A tryptophan, its broad indole ring next in sequence to an arginine, stands out on one helix of an AlpA family transcriptional regulator from Hyphomicrobiales. This regulator is the target, and the binder is a nanobody (VHH). Every structure and every effect on binding described here comes from calculation rather than experiment.

Target sequence: MTNFDQTKIGETGMNSTPYLTGPQVQQRFGISEMSLWRWANDDSLQFPKPMKIRGRKFYRLDEIERWEREQMEARA

Starting nanobody: QLQLVESGGGLVQAGGSMRLSCAASGTIGSYNFGWHRQAPGKQRELVAKIVITRTYYDDSVKGRFTISRDNTKNTVYLQMNSLKVEDTAVYYCAARHLSRSEYGYWGQGTQVTVSS

Folding the sequences together gives this model.
């Protein structure tokens, strides 16, 4: 069984960086696949870049959380 | 570019409820939204905003108003409960692209009148 879609917080005797799949990012932000594509391709947003494993995209949770925080703190 | 049209306003008795809608002319997934209001003789004020999935409310409406969005319908809502006469105002929907700090798109406004 492959673990490409698995997200994890480190466990006793195992360390891993939690990752989100594209659908998980979509669910987190309440956006469509098209909107996620637009975010990722809009350099002005500086949206986190995914890693690709066997053609599937995975996003680091800590980078997603950092970006989200920056959006909440933006103001005029 | 993005056009916004508010609806759902009207006359309501104090203590009542009303739901405003803001229909957008295109996809809204890359926009943040705010509801503003302007009472006669007063400055326009931000009432509620939604930043991605997080909501913020002016203290005068906290616990009574709820902003929400439905990206599949390209619509933003303001549910207003326990309305007070002082909530009487023209309500405006406004949008800003995620890359901007200021609202660049505004609807025409919808009148909400709360009678005692």
């Amino acid at each position: 069984m492959t673990n490409f879609d698995q997200t994890k917080i480190g466990e006793t005797g195992m360390n891993s960086t939690p990752y989100l799949t594209g659908p998980q990012v979509q669910q987190r932000f309440g956006i469509s696949e098209m909107s996620l594509w637009r975010w990722a391709n809009d350099d002005s947003l500086q949206f986190p870049k995914p890693m690709k494993i066997r053609g599937r995209k995975f996003y680091r949770l800590d980078e997603i959380e950092r970006w989200e925080r920056e959006q909440m703190e933006a103001r005029a | 570019q993005l056009q916004l049209v508010e609806s759902g306003g009207g006359l309501v008795q104090a203590g009542g409820s009303m739901r405003l809608s803001c229909a957008a002319s295109g996809t809204i997934g890359s926009y943040n939204f705010g509801w503003h209001r302007q009472a006669p003789g007063k400055q326009r004020e931000l009432v509620a905003k939604i930043v991605i999935t997080r909501t913020y409310y002016d203290d005068s409406v906290k616990g009574r108003f709820t902003i929400s969005r439905d990206n599949t319908k390209n619509t933003v809502y303001l549910q207003m409960n326990s309305l007070k006469v002082e909530d009487t105002a023209v309500y405006y929907c406004a949008a800003r692209h995620l890359s901007r700090s200021e609202y660049g798109y505004w609807g025409q406004g919808t009148q909400v009148t709360v009678s005692s």

Residues are numbered sequentially along each chain, not by an antibody scheme. Each round makes substitutions in the baseline, the best design so far, and is judged against it.

## Round 1: Y56T

Y56T, in the binder's CDR2, leaves predicted binding about the same and is not kept. An aromatic ring gives way to a small hydroxyl-bearing side chain, but neither version can be placed reliably on the target, so there are no contacts to compare.

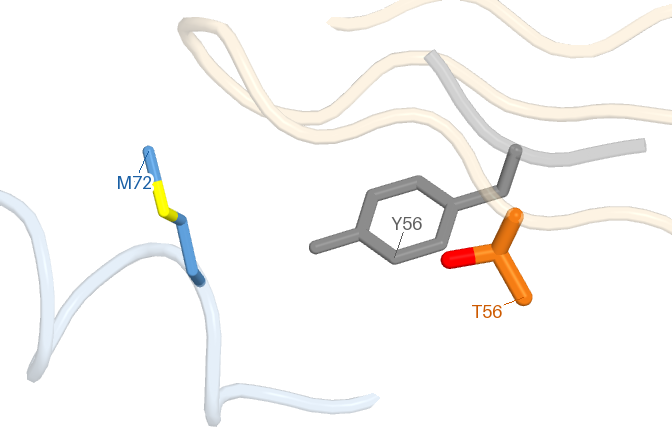
Y56T is shown near target M72, with the old side chain in gray, the new one in orange and the target in blue. Only one of the repeated predictions is pictured each time, with dashes for its possible hydrogen bonds; the text follows the consensus of the predictions, so the two can differ.

## Round 2: G29N and V51W

G29N in CDR1 and V51W in CDR2 are together computed to be unfavorable. One replaces a flexible glycine with a neutral amide, and the other adds a large ring. The binding orientation remains uncertain, and neither can be singled out.

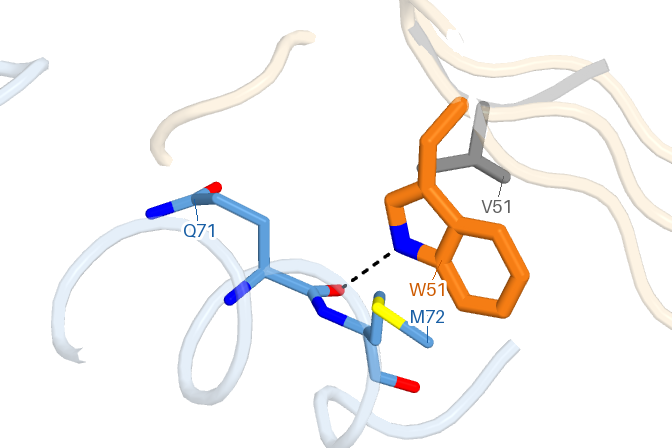
V51W is shown with target Q71 and M72.

## Round 3: V51M and T53D

The CDR2 pair V51M and T53D is predicted to impair binding. The loop gains a longer hydrophobic side chain and a negative charge, but without a dependable model of the complex the cause stays open.

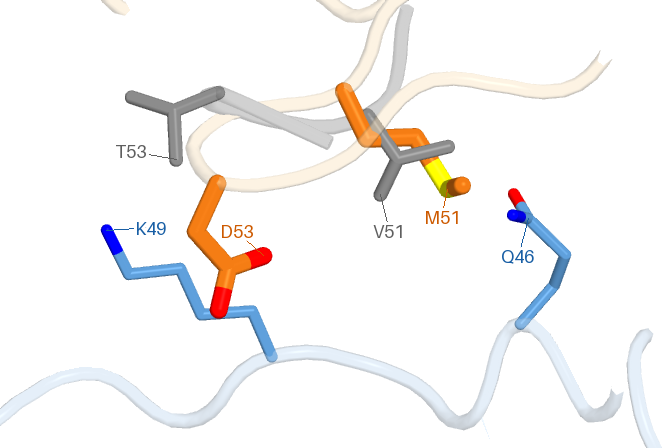
V51M and T53D appear with target Q46 and K49, the old binder laid onto the new pose.

## Round 4: S30I and S99E

Combining S30I in CDR1 with S99E in CDR3 is computed to be unfavorable. Small polar serines become a branched hydrocarbon and an acid, and no trustworthy contacts are available to explain the loss.

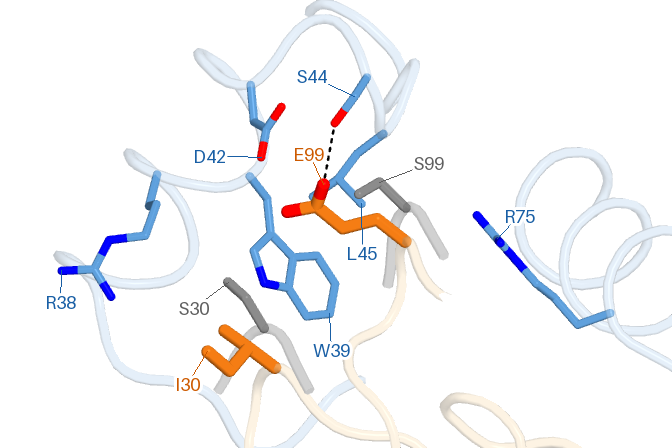
S30I and S99E are drawn among target R38, W39, D42, S44, L45 and R75.

## Round 5: L98Y

L98Y, in CDR3, is predicted to impair binding. The position may suit an aliphatic side chain better than a larger phenol, although the nanobody's placement is still too uncertain to show why.

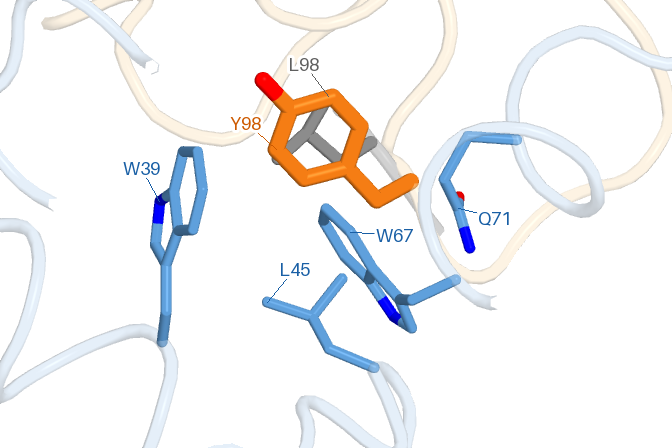
L98Y is shown with target W39, L45, W67 and Q71.

## Round 6: S101G

The CDR3 substitution S101G is computed to be unfavorable, leaving the starting design as the baseline. Glycine removes a hydroxyl and may loosen the loop, an inference with no settled interface to support it.

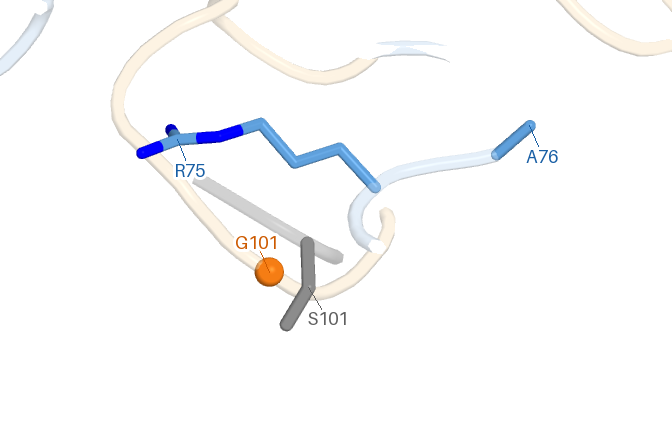
S101G appears with target R75 and A76.

## Round 7: G29D

G29D, in CDR1, is predicted to improve binding greatly and enters the baseline. The nanobody now adopts a well-defined position on the target. Binder D29 rests against target S35 and hydrogen-bonds to it, forms a salt bridge with target R38, and uses its backbone to hydrogen-bond to target W39.

A short carboxylate suits a patch offering a hydroxyl and a positive charge, and it plausibly anchors the loop as glycine cannot. The similarly shaped asparagine brings no such gain in round 2, but V51W clouds that comparison.

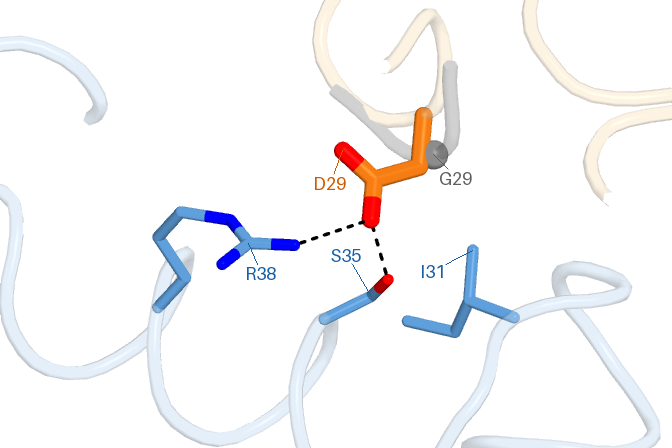
G29D is shown with target I31, S35 and R38.

## Round 8: T53F

T53F, in CDR2, is computed to be strongly unfavorable. The threonine lies against target F29, and the phenylalanine reaches target G30 as well. Elsewhere, binder R54 gains a salt bridge to target E68, but binder Y56, R96 and S101 lose their respective contacts with target M72, Q71 and A76. The ring seems to find room by displacing other parts of the interface.

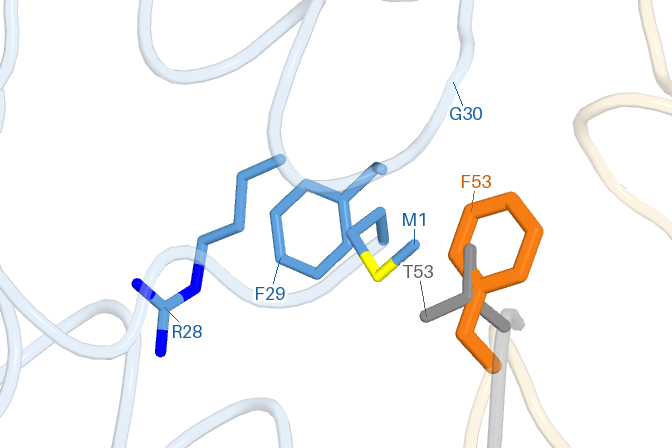
T53F is drawn with target M1, R28, F29 and G30.

## Round 9: S30L

S30L is predicted to impair binding. The CDR1 serine hydrogen-bonds to target W39, whereas leucine only grazes target W39, D42 and L45. Binder H97 gains a hydrogen bond to target D42, but binder Y56 leaves target M72 and binder R96 loses its bonds to the target backbone at Q71 and A76. Loose hydrophobic contact appears a poor exchange for a directed polar bond.

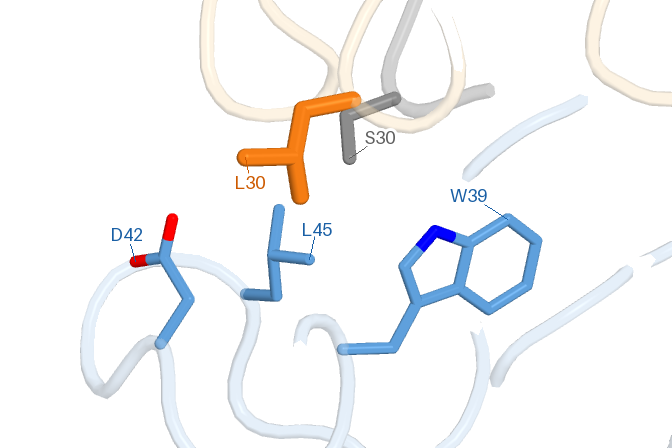
S30L appears with target W39, D42 and L45.

## Round 10: S30D and I52L

Together, S30D and I52L are computed to be favorable, and both are carried forward. Binder D30 keeps the hydrogen bond to target W39 and adds a salt bridge to target R38. In CDR2, L52 retains the isoleucine's contacts with target F29, W67 and Q71 and extends to W39 and E68.

Binder D29 now meets target I31 and the backbone of S32, and binder framework residue N71 bonds to the backbone of target F29. CDR3 gives up hydrogen bonds to target Q71 and a contact with S44. Charge pairing, a better hydrophobic fit or both could account for the gain.

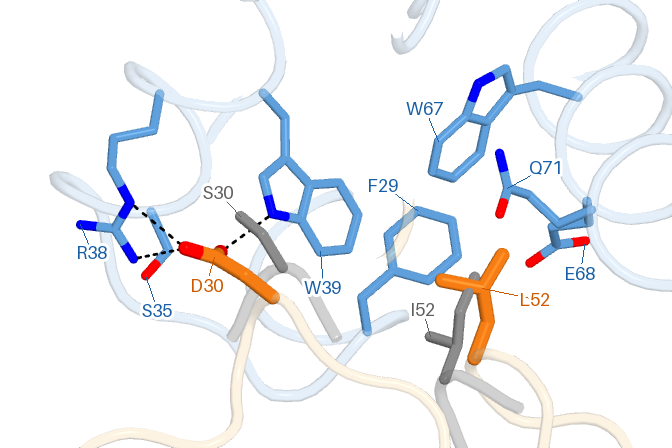
S30D and I52L are shown among target F29, S35, R38, W39, W67, E68 and Q71.

## Round 11: T27Q

T27Q, in CDR1, is predicted to impair binding. Threonine only brushes target R38, while the longer glutamine forms a hydrogen bond to target S35. The contacts do not explain the loss, a reminder that an added hydrogen bond need not be a net benefit.

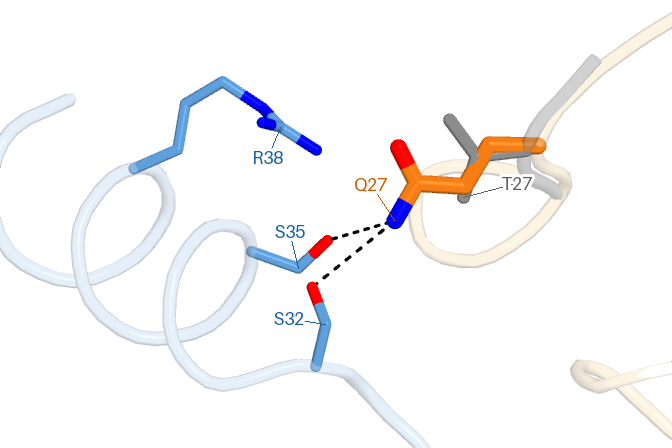
T27Q is drawn with target S32, S35 and R38.

## Round 12: D29M and R96W

D29M with R96W is computed to be highly unfavorable, and the complex loses its defined arrangement. In the baseline, binder D29 hydrogen-bonds to target S35 and the S32 backbone, a role for which methionine is poorly equipped. R96, in CDR3, lies against the like-charged target R75. Any relief of that repulsion by tryptophan is apparently outweighed, whether by its own bulk or by the missing carboxylate.

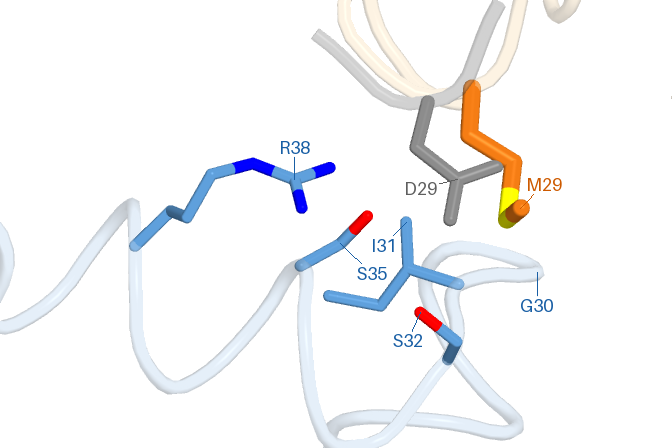
D29M appears with target G30, I31, S32, S35 and R38.

## Round 13: R100A

R100A makes no appreciable difference to predicted binding, and the baseline stands. The CDR3 arginine has only glancing contact with target R75, and alanine has no persistent partner, so this side chain appears dispensable.

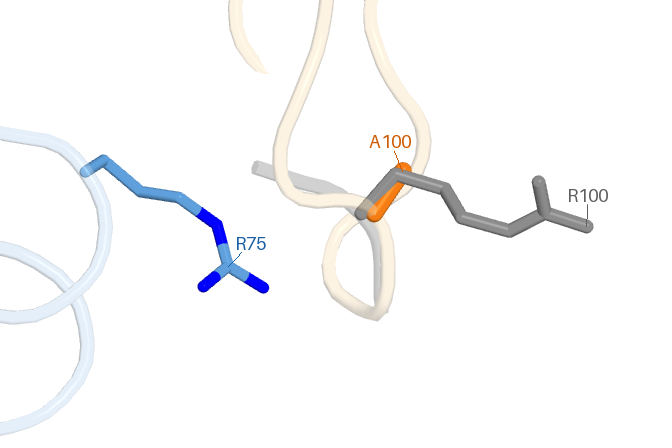
R100A is shown with target R75.

## Round 14: V51Y and L98I

The pairing of V51Y and L98I is predicted to impair binding. Binder Y51 keeps the valine's contact with target M72 but loses Q71. Binder I98 still lies against target W39 and L45, yet lacks the leucine's backbone hydrogen bond to target R75. New hydrogen bonds and packing between binder T53 and target E68 do not seem to compensate, and either substitution may be responsible.

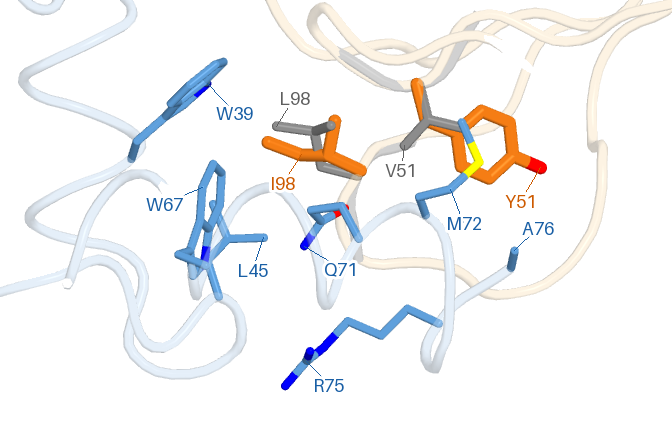
V51Y and L98I are drawn among target W39, L45, W67, Q71, M72, R75 and A76.

## Round 15: R96Q and R100Y

R96Q and R100Y are jointly computed to be about neutral and are not retained. Binder Q96 replaces a like-charge encounter with a hydrogen bond to target R75, and the backbone of binder Y100 bonds to the same arginine. Binder V51 also reaches target R75, and binder T53 bonds to target E68. These contacts look better than the outcome, perhaps because such polar bonds largely replace bonds to water.

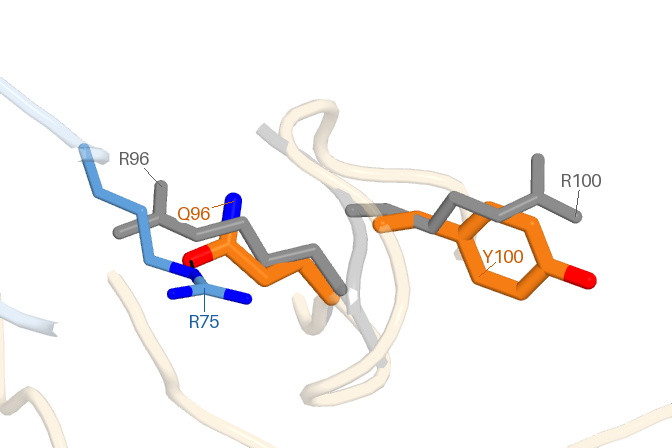
R96Q and R100Y appear with target R75.

## Round 16: D29L

D29L is predicted to impair binding severely. The aspartate's hydrogen bonds to target S35 and the S32 backbone disappear, along with its packing against I31, and leucine merely skims target S35, R38 and W39. Binder N71 loses its bonds to the target backbone at F29 and G30, while binder N32, K49 and R96 find new ones at target Q71 and M72. This lone substitution isolates position 29 and suggests that a hydrocarbon of similar size cannot stand in for the carboxylate.

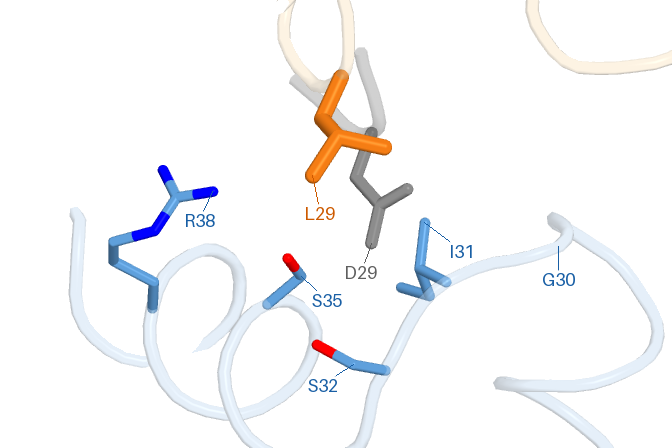
D29L is shown with target G30, I31, S32, S35 and R38.

## Round 17: R54E

The CDR2 charge reversal R54E is computed to be favorable and joins the baseline. The arginine forms a salt bridge with target E68, whereas the glutamate lies against target M72, and binder V51 loses contact with target Q71. These changes do not readily explain the gain, though they suggest that the salt bridge is worth less than it looks.

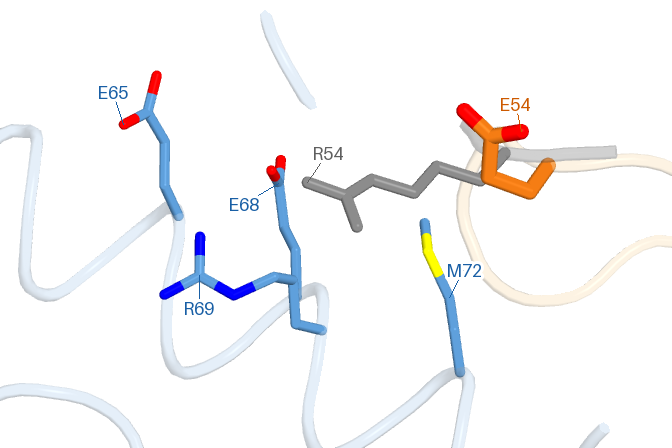
R54E is drawn with target E65, E68, R69 and M72.

## Round 18: L52K and R100K

L52K with R100K is predicted to impair binding greatly, leaving no reliable placement for the nanobody. Binder L52 nestles against target W67, E68, Q71 and M72, while binder R100 has no lasting contact. The cost of burying a charge at position 52 is the likelier cause, since position 100 tolerates alanine in round 13, but the pair does not prove it.

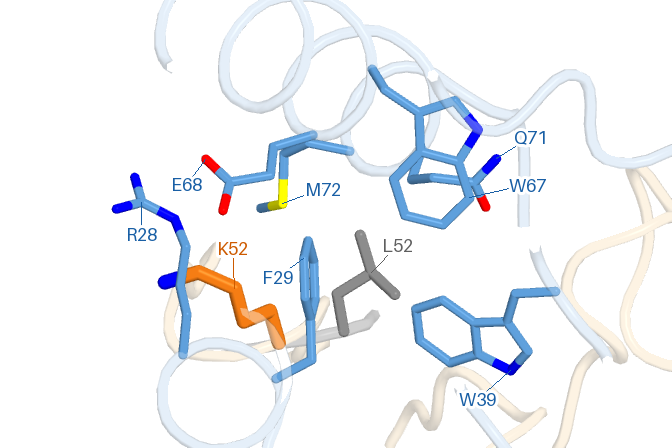
L52K appears among target R28, F29, W39, W67, E68, Q71 and M72.

## Round 19: D30A and L98V

D30A and L98V together are computed to be strongly unfavorable, and the binding orientation again becomes uncertain. Alanine can supply neither the salt bridge from binder D30 to target R38 nor its hydrogen bond to W39. Valine shortens the side chain with which binder L98 covers target W39 and L45. Both substitutions withdraw support around the same tryptophan, and their shares cannot be separated.

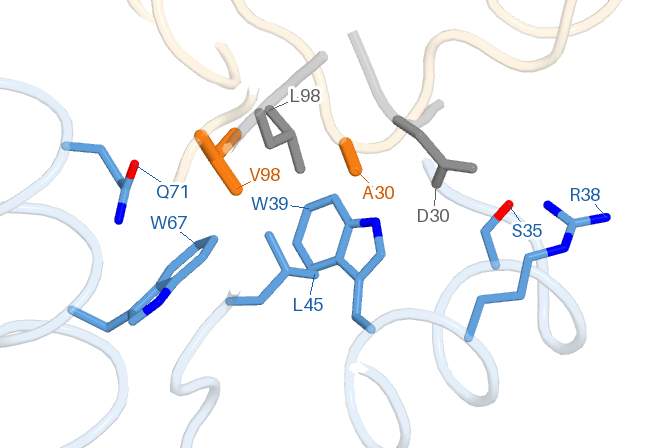
D30A and L98V are shown with target S35, R38, W39, L45, W67 and Q71.

## What the predictions favor

The best design is the baseline set in round 17, carrying G29D, S30D, I52L and R54E. It is predicted to bind far better than the starting nanobody, through a confidently modelled interface.

Final nanobody: QLQLVESGGGLVQAGGSMRLSCAASGTIDDYNFGWHRQAPGKQRELVAKIVLTETYYDDSVKGRFTISRDNTKNTVYLQMNSLKVEDTAVYYCAARHLSRSEYGYWGQGTQVTVSS

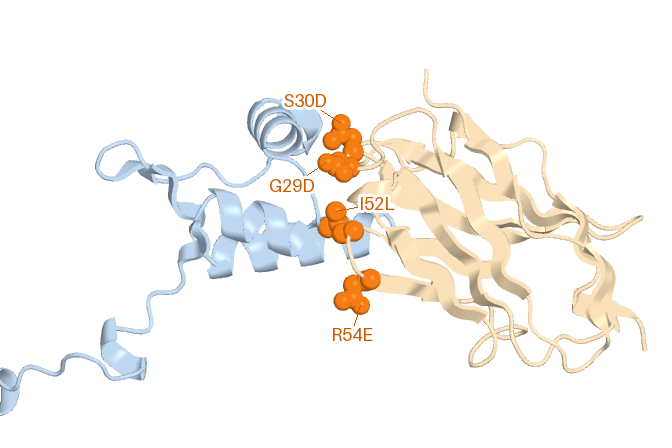
The whole final complex shows the target in pale blue and the binder in pale orange, with side chains that differ from the start as orange spheres.

The predictions favor short acidic side chains in CDR1. Aspartate at binder position 29 has the clearest support, hydrogen-bonding to target S35 and the S32 backbone. Aspartate at position 30, tested only alongside another substitution, pairs with target R38 and bonds to W39.

Beside this polar anchor, the favored design places leucine at binder position 98 against target W39 and L45, and leucine at position 52 against the target helix bearing W67, E68, Q71 and M72. Binder V51 and E54 also meet target M72, with glutamate preferred to arginine at 54, and framework N71 bonds to the backbone of target G30. Binder position 100 appears to matter little.

The changes to avoid, on this computed evidence, are hydrophobic residues at binder positions 29 and 30, aromatic rings at 53 and 98, and glutamine at 27. Paired substitutions also cast doubt on lysine at 52, larger residues at 51 and beta-branched ones at 98. The modelled target favors carboxylates facing its serines and R38, with leucines resting against its tryptophans W39 and W67.